A nanobody against the glutamate mutase S-chain

The starting design is a nanobody modelled against a largely helical face of the glutamate mutase S-chain from Actinomycetes.

Target sequence: MTGLGSPGVVPRDDAPRGDVPRGDVPRGETGRLDVVVTGTSSDAHTWNLIYLELLLTEWGNRVTNLGPCVPDALLLDHCTARVPDLIVVSSVNGHGANDGLRLIGAIRETAELAATPVVIGGKLGTLGDGSAAWGPRLRDAGYDAVFDDSVGVLQFHGFLEKLRAEARC

Starting design: EVQLVESGGGVVQPGGSLRLSCAASGFTSDDDVMSWVRQAPGKGPEWVSWILQAVGSIFYADSVKGRFTISRDNSKNTLYLQMNSLRPEDTALYYCATDKFFGGPFESSSQGTLVTVSS

Folding the sequences together gives this model.
Amino acid sequence: MTGLGSPGVVPRDDAPRGDVPRGDVPRGETGRLDVVVTGTSSDAHTWNLIYLELLLTEWGNRVTNLGPCVPDALLLDHCTARVPDLIVVSSVNGHGANDGLRLIGAIRETAELAATPVVIGGKLGTLGDGSAAWGPRLRDAGYDAVFDDSVGVLQFHGFLEKLRAEARC
Amino acid sequence: EVQLVESGGGVVQPGGSLRLSCAASGFTSDDDVMSWVRQAPGKGPEWVSWILQAVGSIFYADSVKGRFTISRDNSKNTLYLQMNSLRPEDTALYYCATDKFFGGPFESSSQGTLVTVSS
């Protein structure tokens, strides 16, 4: 059941793993991304956000998790004060497609964030009429990638590796 | 539909060891997260460890690092947790669970197996 509520007991500290273990890999600043993880304004679920935070941290990123029920304005205020390398939006309450369309519009209208990579994933539900064709529409609206429950972790990992490579340039 | 059945719990003295097993019936994918979660009396659940086989990612809670080892045997569709140097604070009901990686709720979870570490 979705009521496991584990976020309160899971460590949030950065793991010193992603840029040190190989010895021959530089501790380059270019390998670490600043990532914001956020829920949508209508979604009170927390475990999905904690999981993403821990996974992204294990992969060597600096992660800020804004938590559940984040109003669009709060997300915009946070991200304009310190522009991240990536914004990761997650929703599992079935309203994520509609909430996501609204949110990306606000993000792309914000000058400081116009070029910031933004992705969305989870159980995004359907558009208001039951249509499941929201993936292309979310991308057309400005998301750089969409990770619904049919997309595997390899695609998300590959997206991040591509961002890291671009940051080195 | 995936069913998860765990075993290996019991009573052990501090410093002892236990090995938990979680057998999955049904299909699981290397892209699925497989987790050990525990809940101590009067506390909320805690992610103890997970494994994401497709990319080789493993997580351990700080409280268990160096003492616990997660592993997965794909040929037996079984997840393991080797617990060494057990302490009284490791006493909890331990569950295994699977999940889709990006944002989904736990797709399946087990009933739990009790681990009691008593001095």
């Amino acid at each position: 059941m979705t009521g496991l509520g584990s976020p309160g007991v899971v460590p949030r500290d950065d793991a010193p793993r992603g840029d040190v273990p190989r010895g021959d890999v530089p501790r380059g600043e270019t390998g670490r991304l600043d990532v914001v993880v956020t829920g949508t304004s209508s979604d009170a679920h927390t475990w999905n956000l904690i999981y993403l935070e821990l996974l992204l941290t294990e992969w060597g990123n600096r992660v800020t998790n804004l938590g559940p029920c984040v109003p669009d304005a709060l997300l915009l205020d946070h991200c304009t004060a310190r522009v991240p390398d990536l914004i990761v939006v997650s929703s599992v309450n079935g309203h994520g497609a509609n909430d996501g369309l609204r949110l990306i519009g606000a993000i792309r209208e914000t000058a400081e964030l116009a070029a910031t990579p933004v992705v969305i994933g989870g159980k995004l539900g359907t558009l208001g009429d039951g249509s499941a064709a929201w993936g292309p529409r979310l991308r057309d609206a400005g998301y750089d990638a969409v990770f619904d429950d049919s997309v595997g972790v390899l695609q998300f990992h590959g997206f991040l590796e591509k961002l890291r490579a671009e940051a080195r340039c | 539909e995936v069913q998860l059945v765990e075993s290996g719990g019991g009573v052990v003295q501090p410093g002892g060891s236990l090995r938990l097993s979680c057998a999955a019936s049904g299909f699981t994918s290397d892209d699925d997260v497989m987790s050990w979660v525990r809940q101590a009396p009067g506390k909320g659940p805690e992610w103890v460890s997970w494994i994401l086989q497709a990319v080789g990612s493993i997580f351990y809670a700080d409280s268990v690092k160096g003492r616990f080892t997660i592993s997965r045997d794909n040929s037996k569709n079984t997840l393991y947790l080797q617990m060494n140097s057990l302490r009284p604070e490791d006493t909890a009901l331990y569950y295994c669970a699977t999940d889709k990686f990006f944002g989904g709720p736990f797709e399946s979870s087990s009933q739990g197996t009790l681990v009691t570490v008593s001095s």

Numbering is sequential along each chain and follows no antibody scheme. The binder's Phe101 and Phe102 sit in a hydrophobic patch around target Phe156, while its Trp50, Leu52, Val55 and Phe59 cover neighbouring helical surface, including target Leu54, Leu55 and Val153. All structures and effects on binding here are computed, so they may be mistaken. Each trial mutates the working design, the best variant so far.

1. F101I replaces a ring lying against target Gly152, Val153 and Phe156. The mutation is predicted to stabilize the complex and enters the working design. The binder shifts, and Ile101 meets target Leu52 and Leu55, suggesting that a compact, branched side chain fits better between these helices.

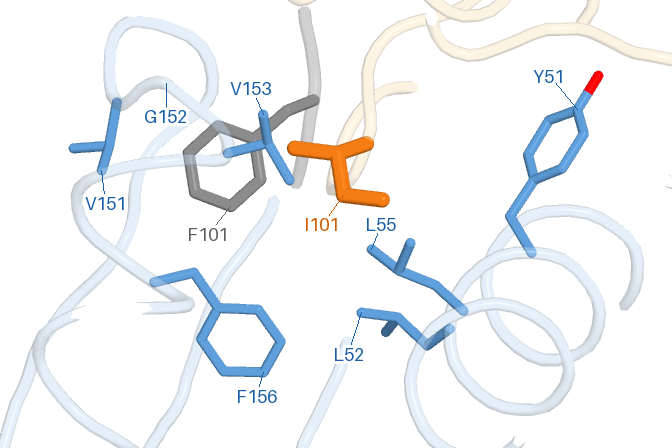
F101I near target Leu52, Leu55 and Phe156, with the old side chain gray, the new one orange and target residues blue. Only one of the repeated predictions is pictured each time, with dashes for its possible hydrogen bonds; some don't hold up in repeat predictions, and the text doesn't count them.

2. G56D puts an acid in place of a glycine that has no lasting contact with the target. It is predicted to be harmless but no help, so Gly56 stays. Although the binder moves, Asp56 finds no partner either, which probably explains why the charge matters little.

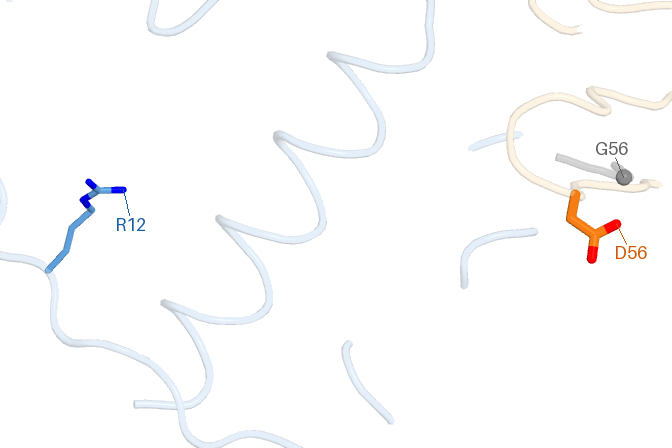
G56D, shown with target Arg12.

3. W50Y/F59L shrinks two aromatics: Trp50 touches target Ile50, Tyr51 and Leu54, and Phe59 also touches Leu54. The result is a predicted loss, and the pair is dropped. In the altered pose both new side chains reach only Leu54. Binder Ser35 gains a hydrogen bond to target Tyr51, apparently too little to offset the reduced packing, though neither mutation can be blamed alone.

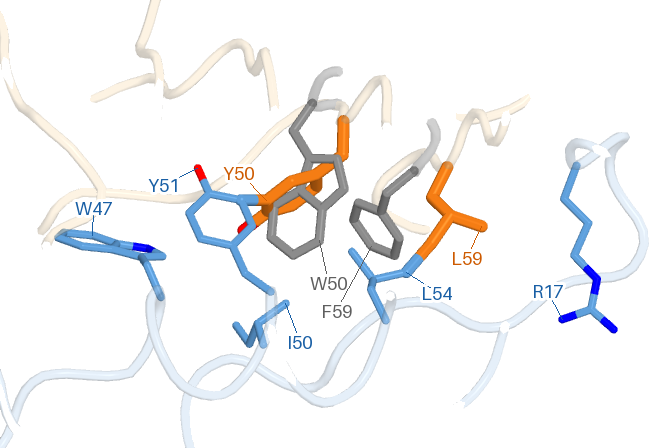
W50Y/F59L beside target Ile50, Tyr51 and Leu54.

4. S57K changes a serine that just grazes target Leu55, Glu58 and Trp59. This is predicted to be harmful, and Ser57 remains. The variant cannot be placed reliably on the target, so its contacts are unknown. Lysine may be too long for this spot, despite the nearby acid.

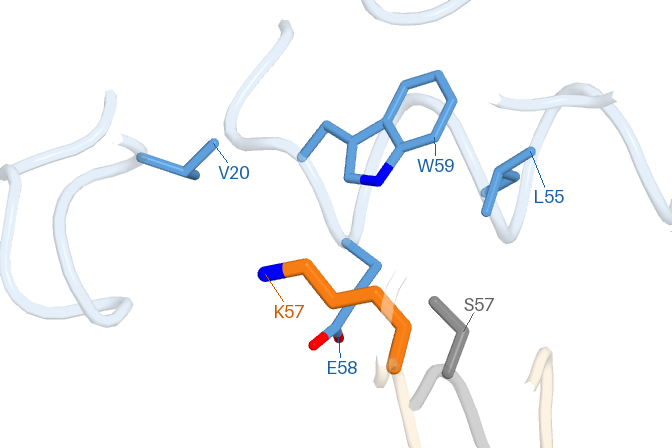
S57K with target Leu55, Glu58 and Trp59.

5. I58D/D99F alters Ile58, which has no regular partner, and Asp99, which rests against target Trp47 and Tyr51. The predicted effect is neutral, and neither is kept. With the binder repositioned, Phe99 meets the same rings, while Asp58 lies near target Glu58. Better aromatic packing and charge repulsion could be cancelling out.

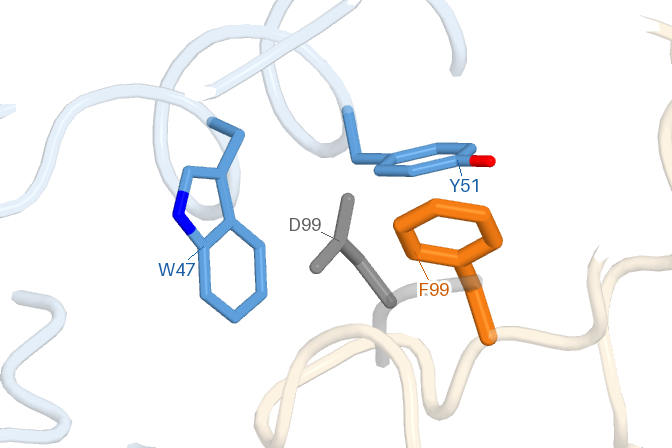
D99F beside target Trp47 and Tyr51.

6. G104K adds a side chain where glycine only skims target Trp47, Val92 and Lys123. A predicted gain follows, and Lys104 is carried forward. It lies against Val92 and Lys123, presumably using its hydrocarbon stem. As the binder settles differently, its Asp31 forms a backbone-to-backbone hydrogen bond with target Val153, and its Lys100 reaches target Asp149 and Ser150, so part of the benefit may be indirect.

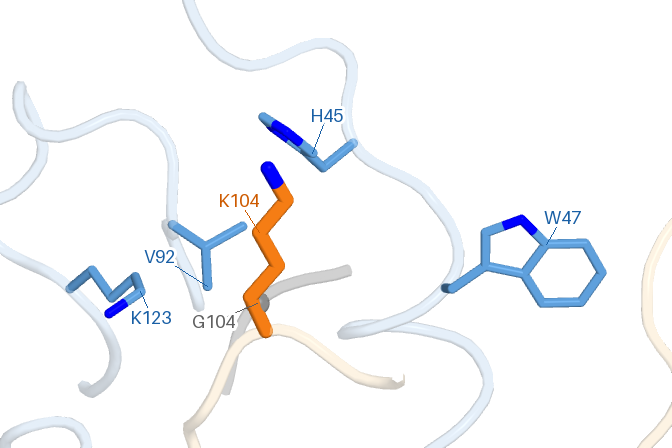
G104K among target Trp47, Val92 and Lys123.

7. S57T/I101F changes Ser57, in light contact with target Glu58 and Trp59, and Ile101, now nestled among target Leu52, Leu55, Trp59, Val153 and Phe156. The pair is predicted to destabilize the complex greatly and is set aside. No trustworthy pose emerges. Trial 1 makes the phenylalanine a suspect, but the threonine could contribute.

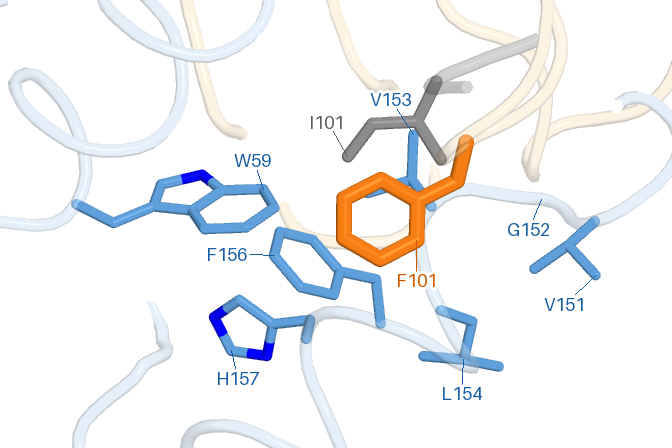
I101F overlaid on the earlier design's pose, with target Trp59, Val153 and Phe156.

8. V55L/I58T replaces Val55, which contacts target His157, and Ile58, which brushes target Glu58. Predicted binding is about the same, so the working design stands. Leu55 of the binder adds target Trp59 and Leu154, while Thr58 remains peripheral. Binder Trp47 picks up target Leu54 as binder Phe59 leaves it for Glu58. The contacts do not explain why the extra packing brings no benefit.

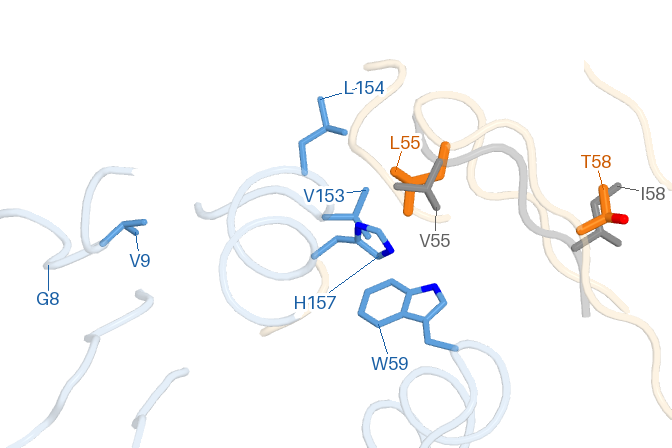
V55L/I58T with target Trp59, Leu154 and His157.

9. D31Y/E107I removes two acids. Asp31 lies along target Gly152, Val153 and Leu154, hydrogen bonding to the backbone at Val153 and Leu154, and Glu107 forms a salt bridge with target Lys123. The predicted loss is large, and both acids stay. The variant has no dependable placement. Aspartate suits the exposed backbone amides at the start of a helix, and isoleucine cannot pair with lysine, so either change could be responsible.

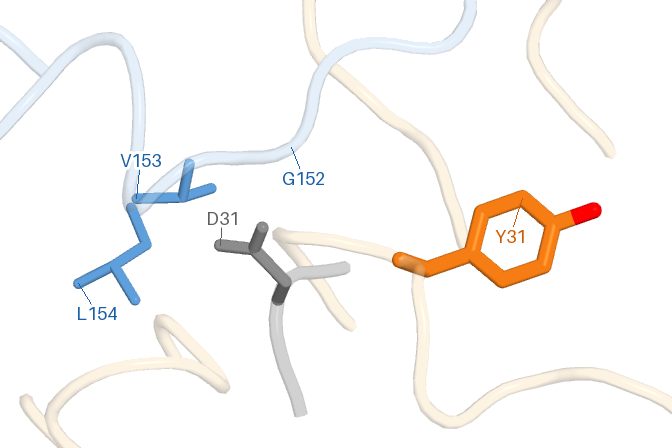
D31Y superimposed on the earlier design's pose, beside target Gly152, Val153 and Leu154.

10. G56M/F102R changes Gly56, still without a partner, and Phe102, which sits among target Leu52, Val88, Gly121, Phe147 and Phe156. Together they are predicted to be very harmful and are discarded. The binder's position becomes uncertain. Putting a charge into so hydrophobic a pocket is the likelier cause, although the methionine is not tested separately.

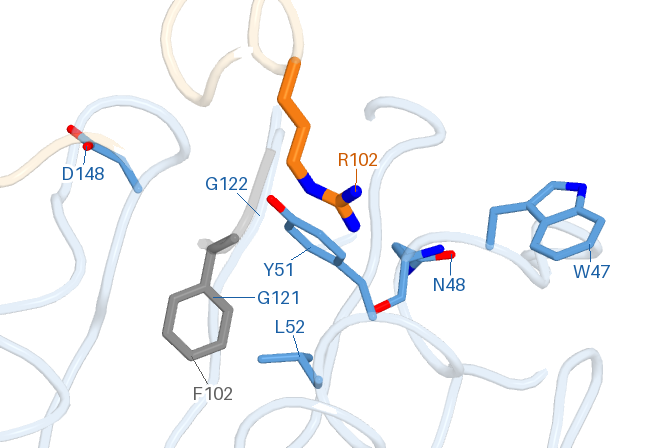
F102R laid onto the earlier design's pose, with target Tyr51, Leu52 and Gly121.

11. L52I/G56A reshapes binder Leu52, which touches target Leu55 and Val153, and adds a methyl group to the unengaged Gly56. The combination is predicted to be helpful, and both join the working design. Ile52 keeps the same partners and Ala56 acquires none, so the contacts leave the gain unexplained. A stiffer loop is one possibility, but neither mutation can take the credit alone.

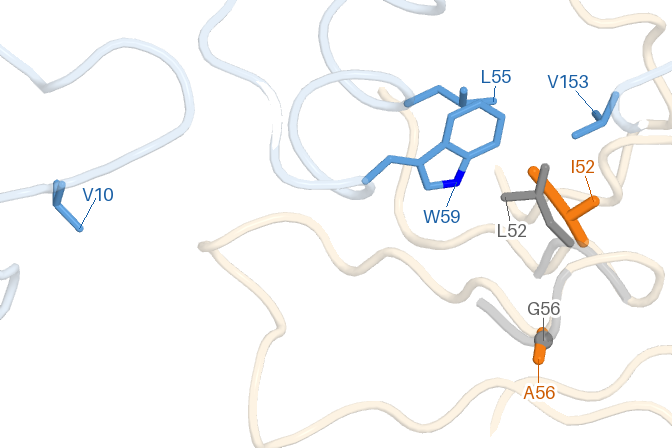
L52I/G56A near target Leu55, Trp59 and Val153.

12. I101F, now by itself, replaces the isoleucine held by target Leu52, Leu55, Val153 and Phe156. It is predicted to destabilize the complex severely, so Ile101 stays. The ring keeps those neighbours and adds target Tyr51, but the binder moves and its Asp31 loses its hydrogen bonds to the target backbone. The added bulk seems to buy packing at the expense of a polar anchor.

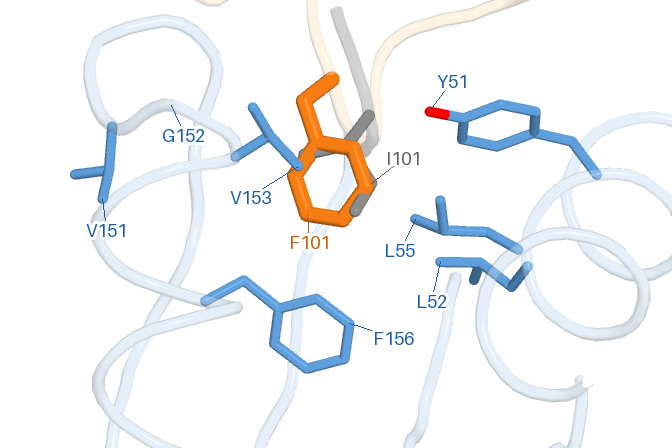
I101F among target Tyr51, Leu52, Leu55, Val153 and Phe156.

13. I101F/E107A changes that same isoleucine along with the glutamate paired with target Lys123. This gives a large predicted loss, and neither is retained. In a shifted pose, Phe101 leaves target Leu52 and Leu55 for Phe147 and Gly152, Ala107 has no partner, and binder Asp31 again loses its hydrogen bonds. Phenylalanine alone is already costly, so the value of the salt bridge remains unclear.

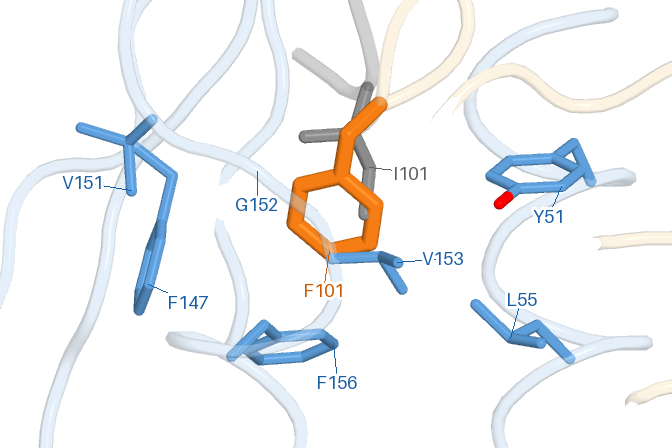
I101F with target Phe147, Gly152, Val153 and Phe156.

14. F59I/D99G trims Phe59, which lies on target Leu54, and Asp99, which lies on target Tyr51. The pair is predicted to be harmless, with no gain to carry forward. Ile59 meets target Glu58 instead, and Gly99 loses touch. As the binder moves, its Asp31 gives up the backbone-to-backbone bond, but its Ser35 hydrogen bonds to Tyr51 and its Trp50 covers Tyr51 and Leu54, perhaps in compensation.

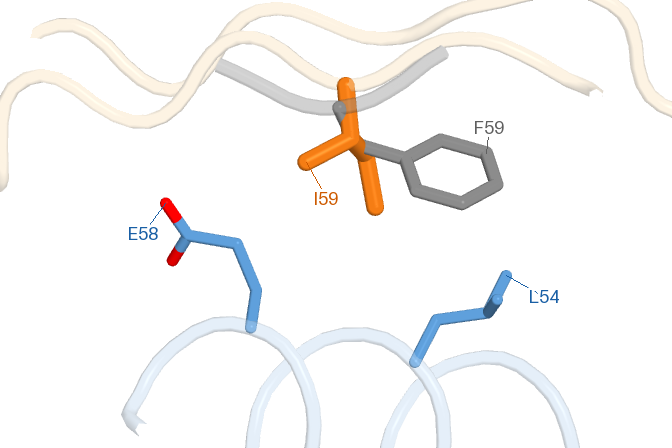
F59I beside target Leu54 and Glu58.

15. V55T swaps a methyl for a hydroxyl on a valine touching target Val153 and His157. It is predicted to be harmful, and Val55 is retained. The pose changes, leaving Thr55 against target Leu154 and breaking the hydrogen bond from binder Ser57 to target Trp59. Since leucine is tolerated in trial 8, this position probably prefers a nonpolar side chain.

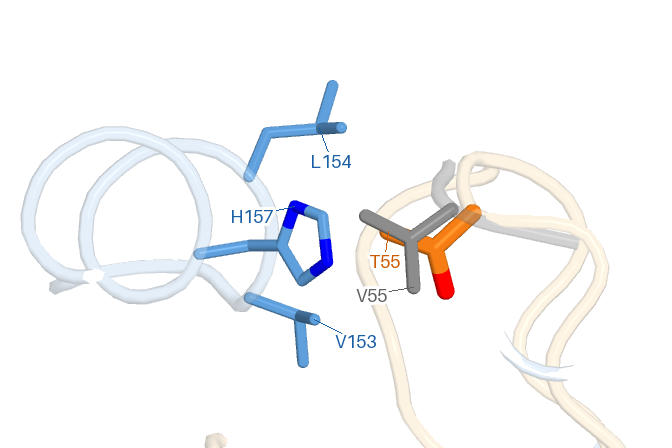
V55T with the old binder laid onto the new pose, near target Val153, Leu154 and His157.

The best design of the series carries L52I/G56A/F101I/G104K. It shows a large predicted gain over the start, and its interface is modelled with confidence.

Final design: EVQLVESGGGVVQPGGSLRLSCAASGFTSDDDVMSWVRQAPGKGPEWVSWIIQAVASIFYADSVKGRFTISRDNSKNTLYLQMNSLRPEDTALYYCATDKIFGKPFESSSQGTLVTVSS

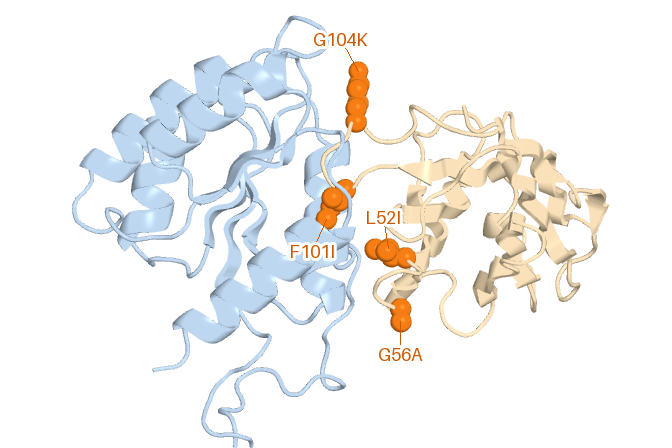
The whole final complex, with the target pale blue, the binder pale orange and side chains that differ from the start as orange spheres.

For this target, the predictions favor a hydrophobic core of carefully matched size. Binder Phe102 fills the pocket around target Val88, Phe147 and Phe156, while position 101, between the helices, does better with isoleucine than phenylalanine. Nonpolar side chains at binder positions 52 and 55 extend that core over target Val153. At the rim, the favored design has Asp31 hydrogen bonded to the target backbone, a small Ser57 bonded to target Trp59, Lys104 lying along target Val92 and Lys123, and Glu107 paired with that same Lys123. The support for Asp31, Ile52, Phe102 and Glu107 comes only from contacts and paired mutations.

Binder positions 56, 58, 59 and 99 appear more forgiving. The predictions argue against phenylalanine at 101, lysine at 57, threonine at 55, shrinking the aromatics at 50 and 59 together, replacing both rim acids and, probably, a charge at 102. They also caution against extra packing that pulls Asp31 away from the target backbone.